User: How can a nanobody hold a surface where greasy helical side chains such as V42, I45 and V46 lie among the charges of R49, R78 and D81? That is the problem posed by this AraC family transcriptional regulator from Aeromonas.

The target: MQGYILKNLSKKISIDELAAFVDLNPSYATTLFRKEVGLSPVEFIVSKRIEYVKFLLVTTNKPILDIAMDAGFGSSSRFYDAFTAAVNLTPVAYRKKHSKHHM

The starting nanobody: QVQLAETGGGLVQPGGARTLSCAASESLDLLNAVGWYRQAPGKPRELVAEILVSGKINYGDSLKGRFTISRDNAANTVNLQMNNLAPEDTALYYCNAEQLSIFSSEDYWGQGTQVTVSS

Co-folded model of the target and the binder:
Amino acid sequence: MQGYILKNLSKKISIDELAAFVDLNPSYATTLFRKEVGLSPVEFIVSKRIEYVKFLLVTTNKPILDIAMDAGFGSSSRFYDAFTAAVNLTPVAYRKKHSKHHM
Amino acid sequence: QVQLAETGGGLVQPGGARTLSCAASESLDLLNAVGWYRQAPGKPRELVAEILVSGKINYGDSLKGRFTISRDNAANTVNLQMNNLAPEDTALYYCNAEQLSIFSSEDYWGQGTQVTVSS
Repeated sequence: MQGYILKNLSKKISIDELAAFVDLNPSYATTLFRKEVGLSPVEFIVSKRIEYVKFLLVTTNKPILDIAMDAGFGSSSRFYDAFTAAVNLTPVAYRKKHSKHHM
Repeated sequence: QVQLAETGGGLVQPGGARTLSCAASESLDLLNAVGWYRQAPGKPRELVAEILVSGKINYGDSLKGRFTISRDNAANTVNLQMNNLAPEDTALYYCNAEQLSIFSSEDYWGQGTQVTVSS
């Protein structure tokens, strides 16, 4: 399952295919995935979204909520919760810390 | 597709209590968020309570600690215990779940269950 997710993410496979795969054997697949990866499938997807958000925060001037939407977050409050839990900074603080605005 | 079925609504007297239950067609462990919203006549839908996949619980601002959300993984339900109900709590209560795709998310809603607090 981990190899499928990583391989197919790089080939732009839809998460609907991943969700359908997990849905066939949800409890077993979740347990096996957590053993192999250390995260549930949902937590893994969220972690990858946060990595993508961090990248866009540093490399663009896009509004933070536009970045969250581009990364697939459907709720601003859930985005801020997920980002703060993962990064221990607000998205604004993270961008400010890592941006080179004097150049 | 996630199907959500609410139960437990009805008429209740002021100061009373009620438990709402939401059964999900998808394992709760595969949902990013599950929770309850409500909509009173003439008002926008508002968050009552939600549980994120991380285990974090968020409550709506106006509930004054009267409501408690919990999940029952064995029954695959998310439950809302409502205490000290007042006429202002009269609303259609909706179960909500968020299911993720890699770069998008989808919200699913139940049909809603009416809670009416007599004045």

Model: It must cover the nonpolar patches while leaving the charges with partners or water. All structures and binding effects here are computed, not observed. Numbering is sequential along each chain, with no antibody scheme. Each step is compared with the parent, the best design so far.

User: The first step is E98D+L100W+S104Q, in the binder's CDR3. E98 forms a salt bridge with target R78, L100 rests on I45 and R49, and S104 makes a backbone hydrogen bond with R49. Is the variant predicted to bind more tightly than the parent?

Model: No, predicted binding is weaker, and the parent stays. No reliable pose emerges. The shorter acid may fall short of R78, but no substitution is isolated.

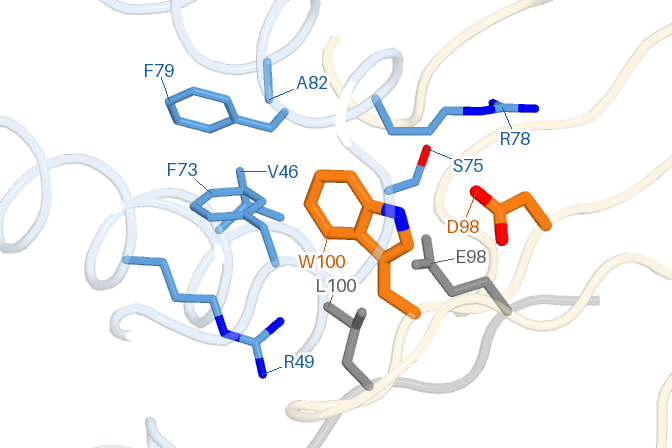
L100W and E98D near target V46, R49 and R78, with old side chains gray, new ones orange and target residues blue. In every panel, a dashed line is a polar contact in that particular model; the discussion ignores those that don't recur across predictions.

User: Binder L52, in CDR2, lies against target R78 and D81, S104 bonds to R49, and D107 pairs with R78. Does L52I+S104Y+D107N reduce the computed affinity?

Model: Yes, it reduces it, so the set is dropped. The binder's placement becomes uncertain, leaving the lost charge and the changed shapes as possible causes.

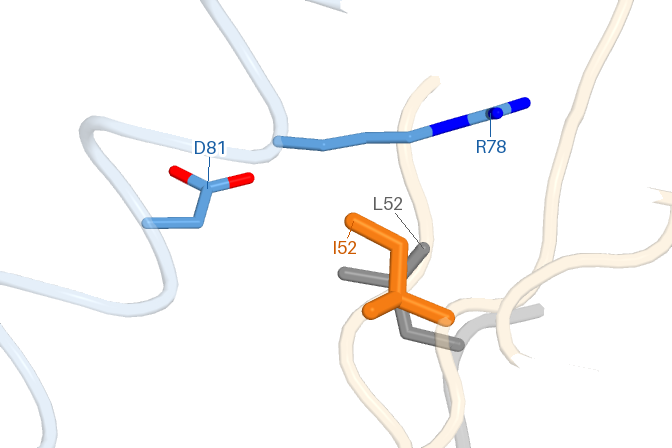
L52I beside target R78 and D81.

User: Binder I57, in CDR2, has no lasting contact with the target. Does I57K weaken or strengthen the modelled grip?

Model: It weakens it and is not kept. There is no dependable pose, and contacts don't explain the loss. Perhaps isoleucine supports the binder's own structure.

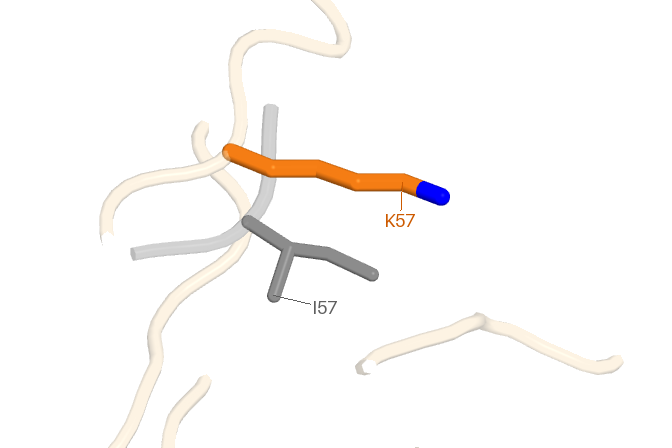
I57K, with no target residue close enough to draw.

User: Binder N32, in CDR1, sits against target V42. Is the design predicted to be a worse binder after N32F?

Model: No, it is predicted to bind better, and becomes the parent. F32 reaches target V46, F73, R78 and A82. The ring probably fills a largely nonpolar hollow that a small, polar asparagine cannot.

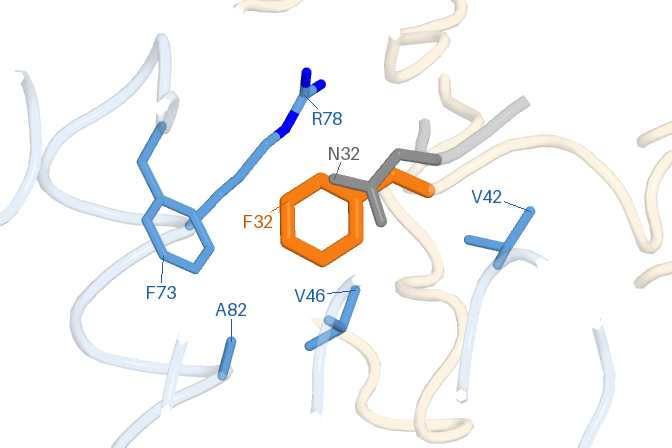
N32F among target V42, V46, F73, R78 and A82.

User: Binder L30 touches target T30 and P41, E50 pairs with R78 while lying near the like charge of D81, and S104 bonds to R49. Briefly: L30F+E50G+S104N and predicted binding?

Model: Greatly impaired, so the parent stands. No credible pose remains. Glycine gives up a salt bridge and loosens the backbone, though either other substitution could contribute.

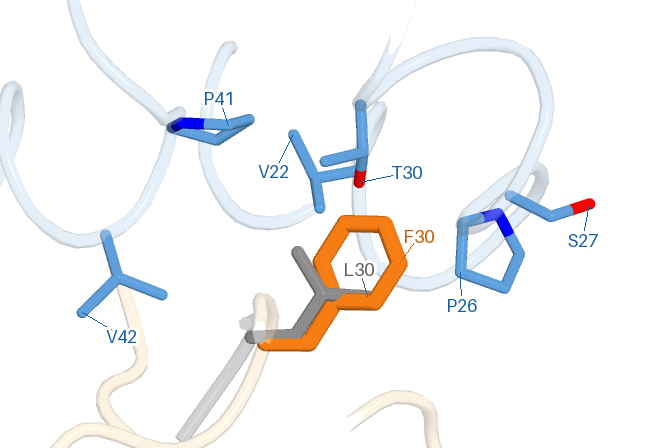
L30F near target T30, P41 and V42, with the variant laid onto the earlier design's pose.

User: In this parent, binder I102 in CDR3 makes no consistent contact. Is the I102L variant expected to bind more tightly?

Model: No, predicted binding is essentially unchanged, and I102 stays. Leucine only grazes target R49. Swapping similar side chains probably matters little when so little is buried.

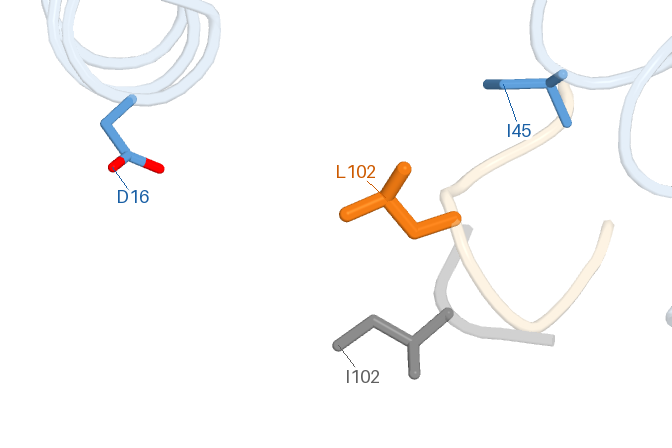
I102L with target D16 and I45.

User: Binder D29 brushes target S40 and V42, A33 rests on R78, and N58 hydrogen-bonds to D81. Does D29V+A33D+N58R reduce the predicted affinity?

Model: Yes, sharply, and the set is discarded. An acid near R78 and a base near D81 look complementary, yet the model finds no convincing pose. The new side chains may not fit, but the cause is unresolved.

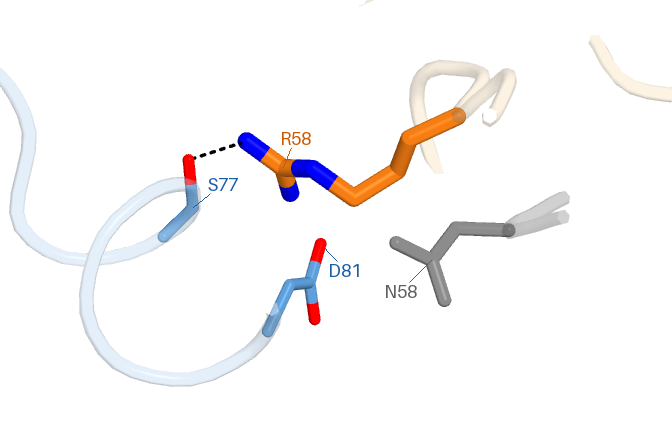
N58R near target S77 and D81.

User: Binder K56 forms a salt bridge with target D81, F103 skims R49 and D70 through G72, and S105 hydrogen-bonds to the G74 backbone. Does K56Y+F103Y+S105W weaken or strengthen the computed grip?

Model: It weakens it greatly, so the parent is retained. The pose is unresolved. Losing the charge pair could matter, as could forcing tryptophan against the target's loop.

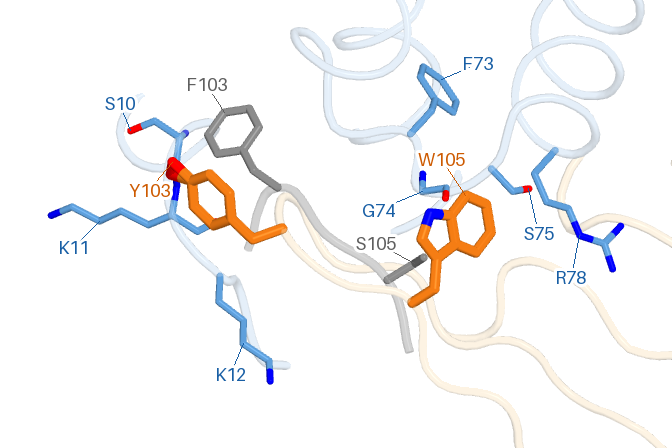
F103Y and S105W near target K11, F73, G74 and S75.

User: Binder F32 nestles among target V46, F73, R78 and A82. Is the design modelled as a worse binder after F32L?

Model: Yes, far worse, with no trustworthy pose, and F32 stays. Phenylalanine beats both asparagine and leucine here, so greasiness alone seems insufficient. The broad, flat ring is probably what fits.

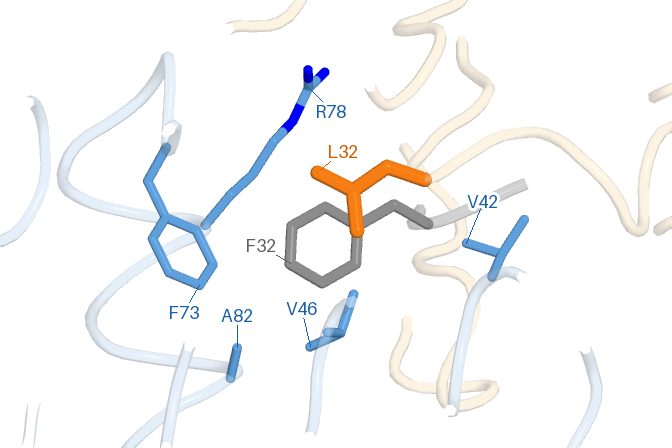
F32L among target V42, V46, F73, R78 and A82.

User: Binder S104 still has its backbone hydrogen bond with target R49. Briefly: S104K and predicted binding?

Model: Impaired, so serine stays. K104 loses that bond and only brushes R49 and G72. A small residue may let the loop settle here, and lysine also brings positive charge toward an arginine. The earlier sets with glutamine, tyrosine or asparagine here fit that size preference without proving it.

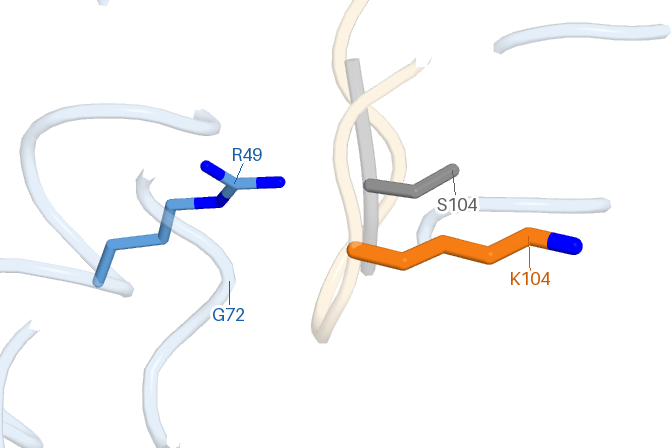
S104K beside target R49 and G72.

User: Binder N58 bonds to target D81, F103 lightly touches the region around A71, and S105 bonds to the G74 backbone. Is N58H+F103W+S105H predicted to bind more tightly than the parent?

Model: No, it is predicted to bind more weakly and is set aside. H58 leans on D81 without the hydrogen bond, W103 covers R49, Y52 and A71, and H105 bonds to the G72 backbone and lies against G74. Binder F32 trades A82 for V42, E98 loses its packing against R78, and E50 is no longer close to D81. The added bulk may disturb the fit elsewhere.

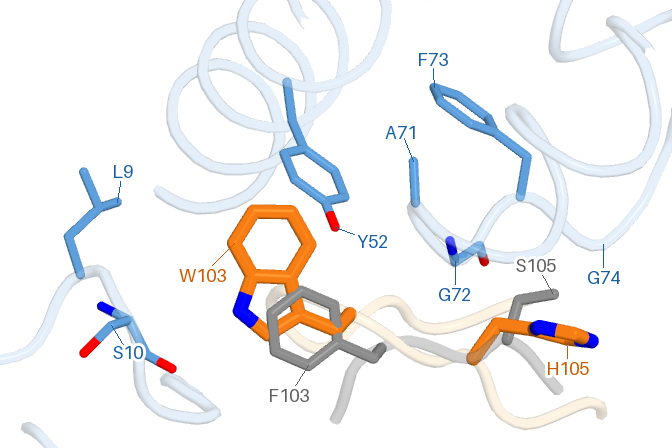
F103W and S105H near target Y52, A71, G72 and G74.

User: Binder L100 rests on target I45 and R49, I102 has no stable contact, and S105 bonds to the G74 backbone. Does L100Y+I102L+S105T reduce the computed affinity?

Model: No, it raises it greatly, and this becomes the parent. The pose shifts. Y100 spans target I45, V46 and R49. L102 lies against I45 and K48 and makes a backbone hydrogen bond with R49. T105 bonds to R49 and the G72 backbone while touching G74. Binder F103 settles onto Y52 and A71, F32 exchanges V46 and A82 for V42, and A33 leaves R78.

CDR3 seems to combine better nonpolar cover with more hydrogen bonding around R49. No substitution can claim the credit, and I102L alone made no clear difference.

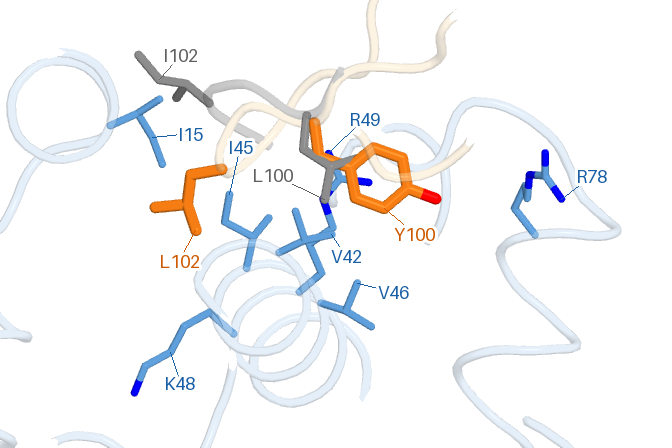
I102L and L100Y near target I45, V46, K48 and R49, with the old binder laid onto the new pose.

User: Binder D107 paired with target R78 at the start, but now has no regular partner. Does D107Y weaken or strengthen the predicted grip?

Model: It strengthens it, and the variant becomes the parent. Y107 only skims target G74 and S75, which hardly explains the gain. Removing an unpaired charge at the edge of the interface may help.

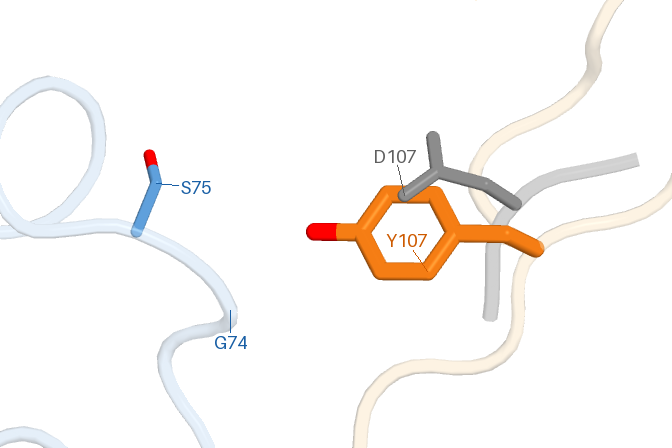
D107Y beside target G74 and S75.

User: Binder L31 grazes target V42, Y100 covers I45, V46 and R49, and F103 rests on Y52 and A71. Is the design expected to be a worse binder after L31V+Y100H+F103V?

Model: Yes, the prediction is much worse, and the parent holds. No pose is well defined. All three side chains shrink, plausibly uncovering nonpolar surface, though their shares are unknown.

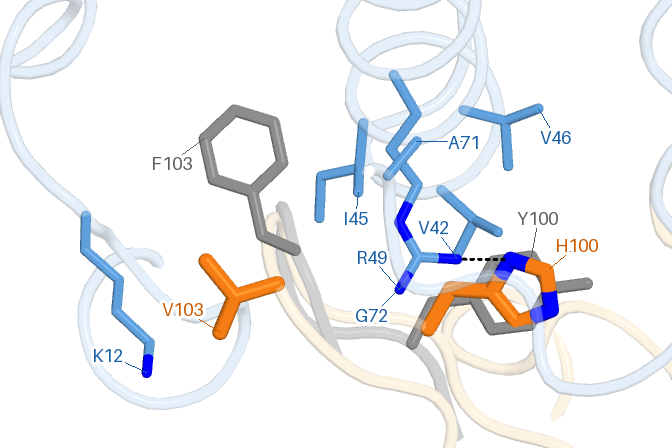
Y100H and F103V near target I45, V46, R49 and A71.

User: Binder E98 pairs with target R78, Y100 lies across the helix at I45 and V46, and S101 makes a backbone hydrogen bond with R49. Briefly: E98K+Y100K+S101P and modelled binding?

Model: Severely impaired, so none is kept. The binder has no secure placement. The lysines would face arginines and proline restricts the backbone, so any of them could be responsible.

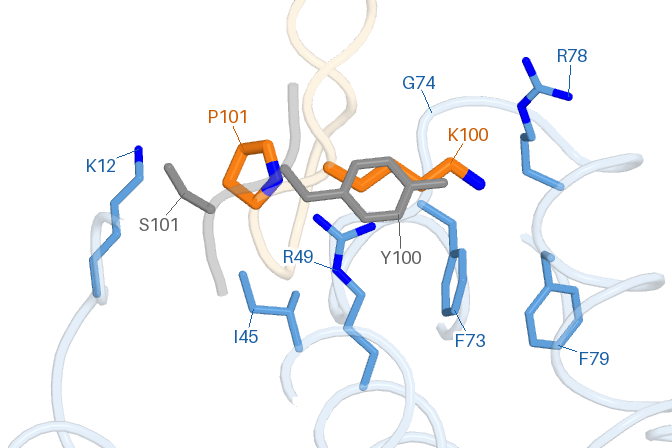
Y100K and S101P near target I45, R49 and R78, with the variant laid onto the earlier design's pose.

User: Binder S27, in CDR1, just reaches the target's P26 and S27. Is the S27K variant predicted to bind more tightly?

Model: No, predicted binding is about the same, and the parent stays. K27 only brushes target S27, so its charge probably remains in water.

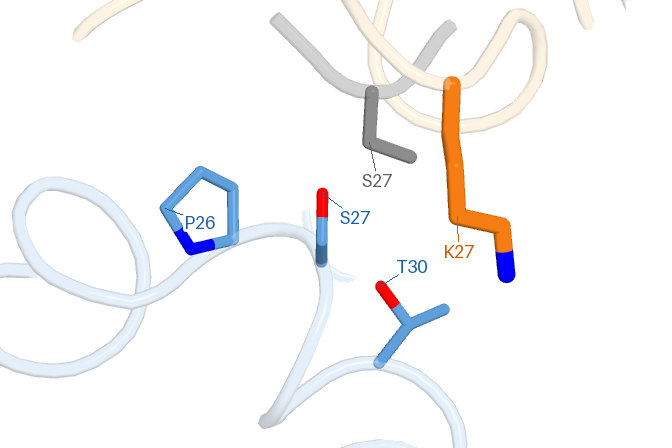
Binder S27K near target P26, S27 and T30.

User: Which design comes out best overall?

Model: The one carrying N32F+L100Y+I102L+S105T+D107Y. It is predicted to bind far better than the start, with a confidently modelled interface.

Its sequence: QVQLAETGGGLVQPGGARTLSCAASESLDLLFAVGWYRQAPGKPRELVAEILVSGKINYGDSLKGRFTISRDNAANTVNLQMNNLAPEDTALYYCNAEQYSLFSTEYYWGQGTQVTVSS

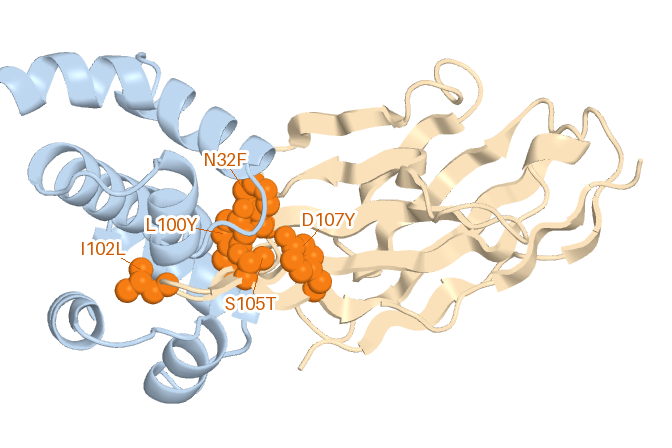
The whole final complex, with the target pale blue, the binder pale orange and side chains that differ from the start as orange spheres.

User: What does this target want from a binder?

Model: The predictions favor nonpolar cover over its helices, with partners for both arginines. Binder F32 supplies a ring against target V42 and R78, flanked by L30 on P41 and V53 on V42. In CDR3, aromatic Y100 covers I45, V46 and R49, aliphatic L102 meets I13, I45 and K48, and aromatic F103 rests on Y52 and A71.

Target R49 takes backbone hydrogen bonds from binder S101, L102 and S104, and a further bond from small, polar T105. Target R78 pairs with the acids E50 and E98. Tyrosine is favored over aspartate at binder 107, for unclear reasons.

The predictions argue against leucine at binder 32 and lysine at 57 or 104. Removing those acids, shrinking the CDR3 aromatics or putting large rings at 105 also looks unfavorable, though that evidence comes only from combined substitutions.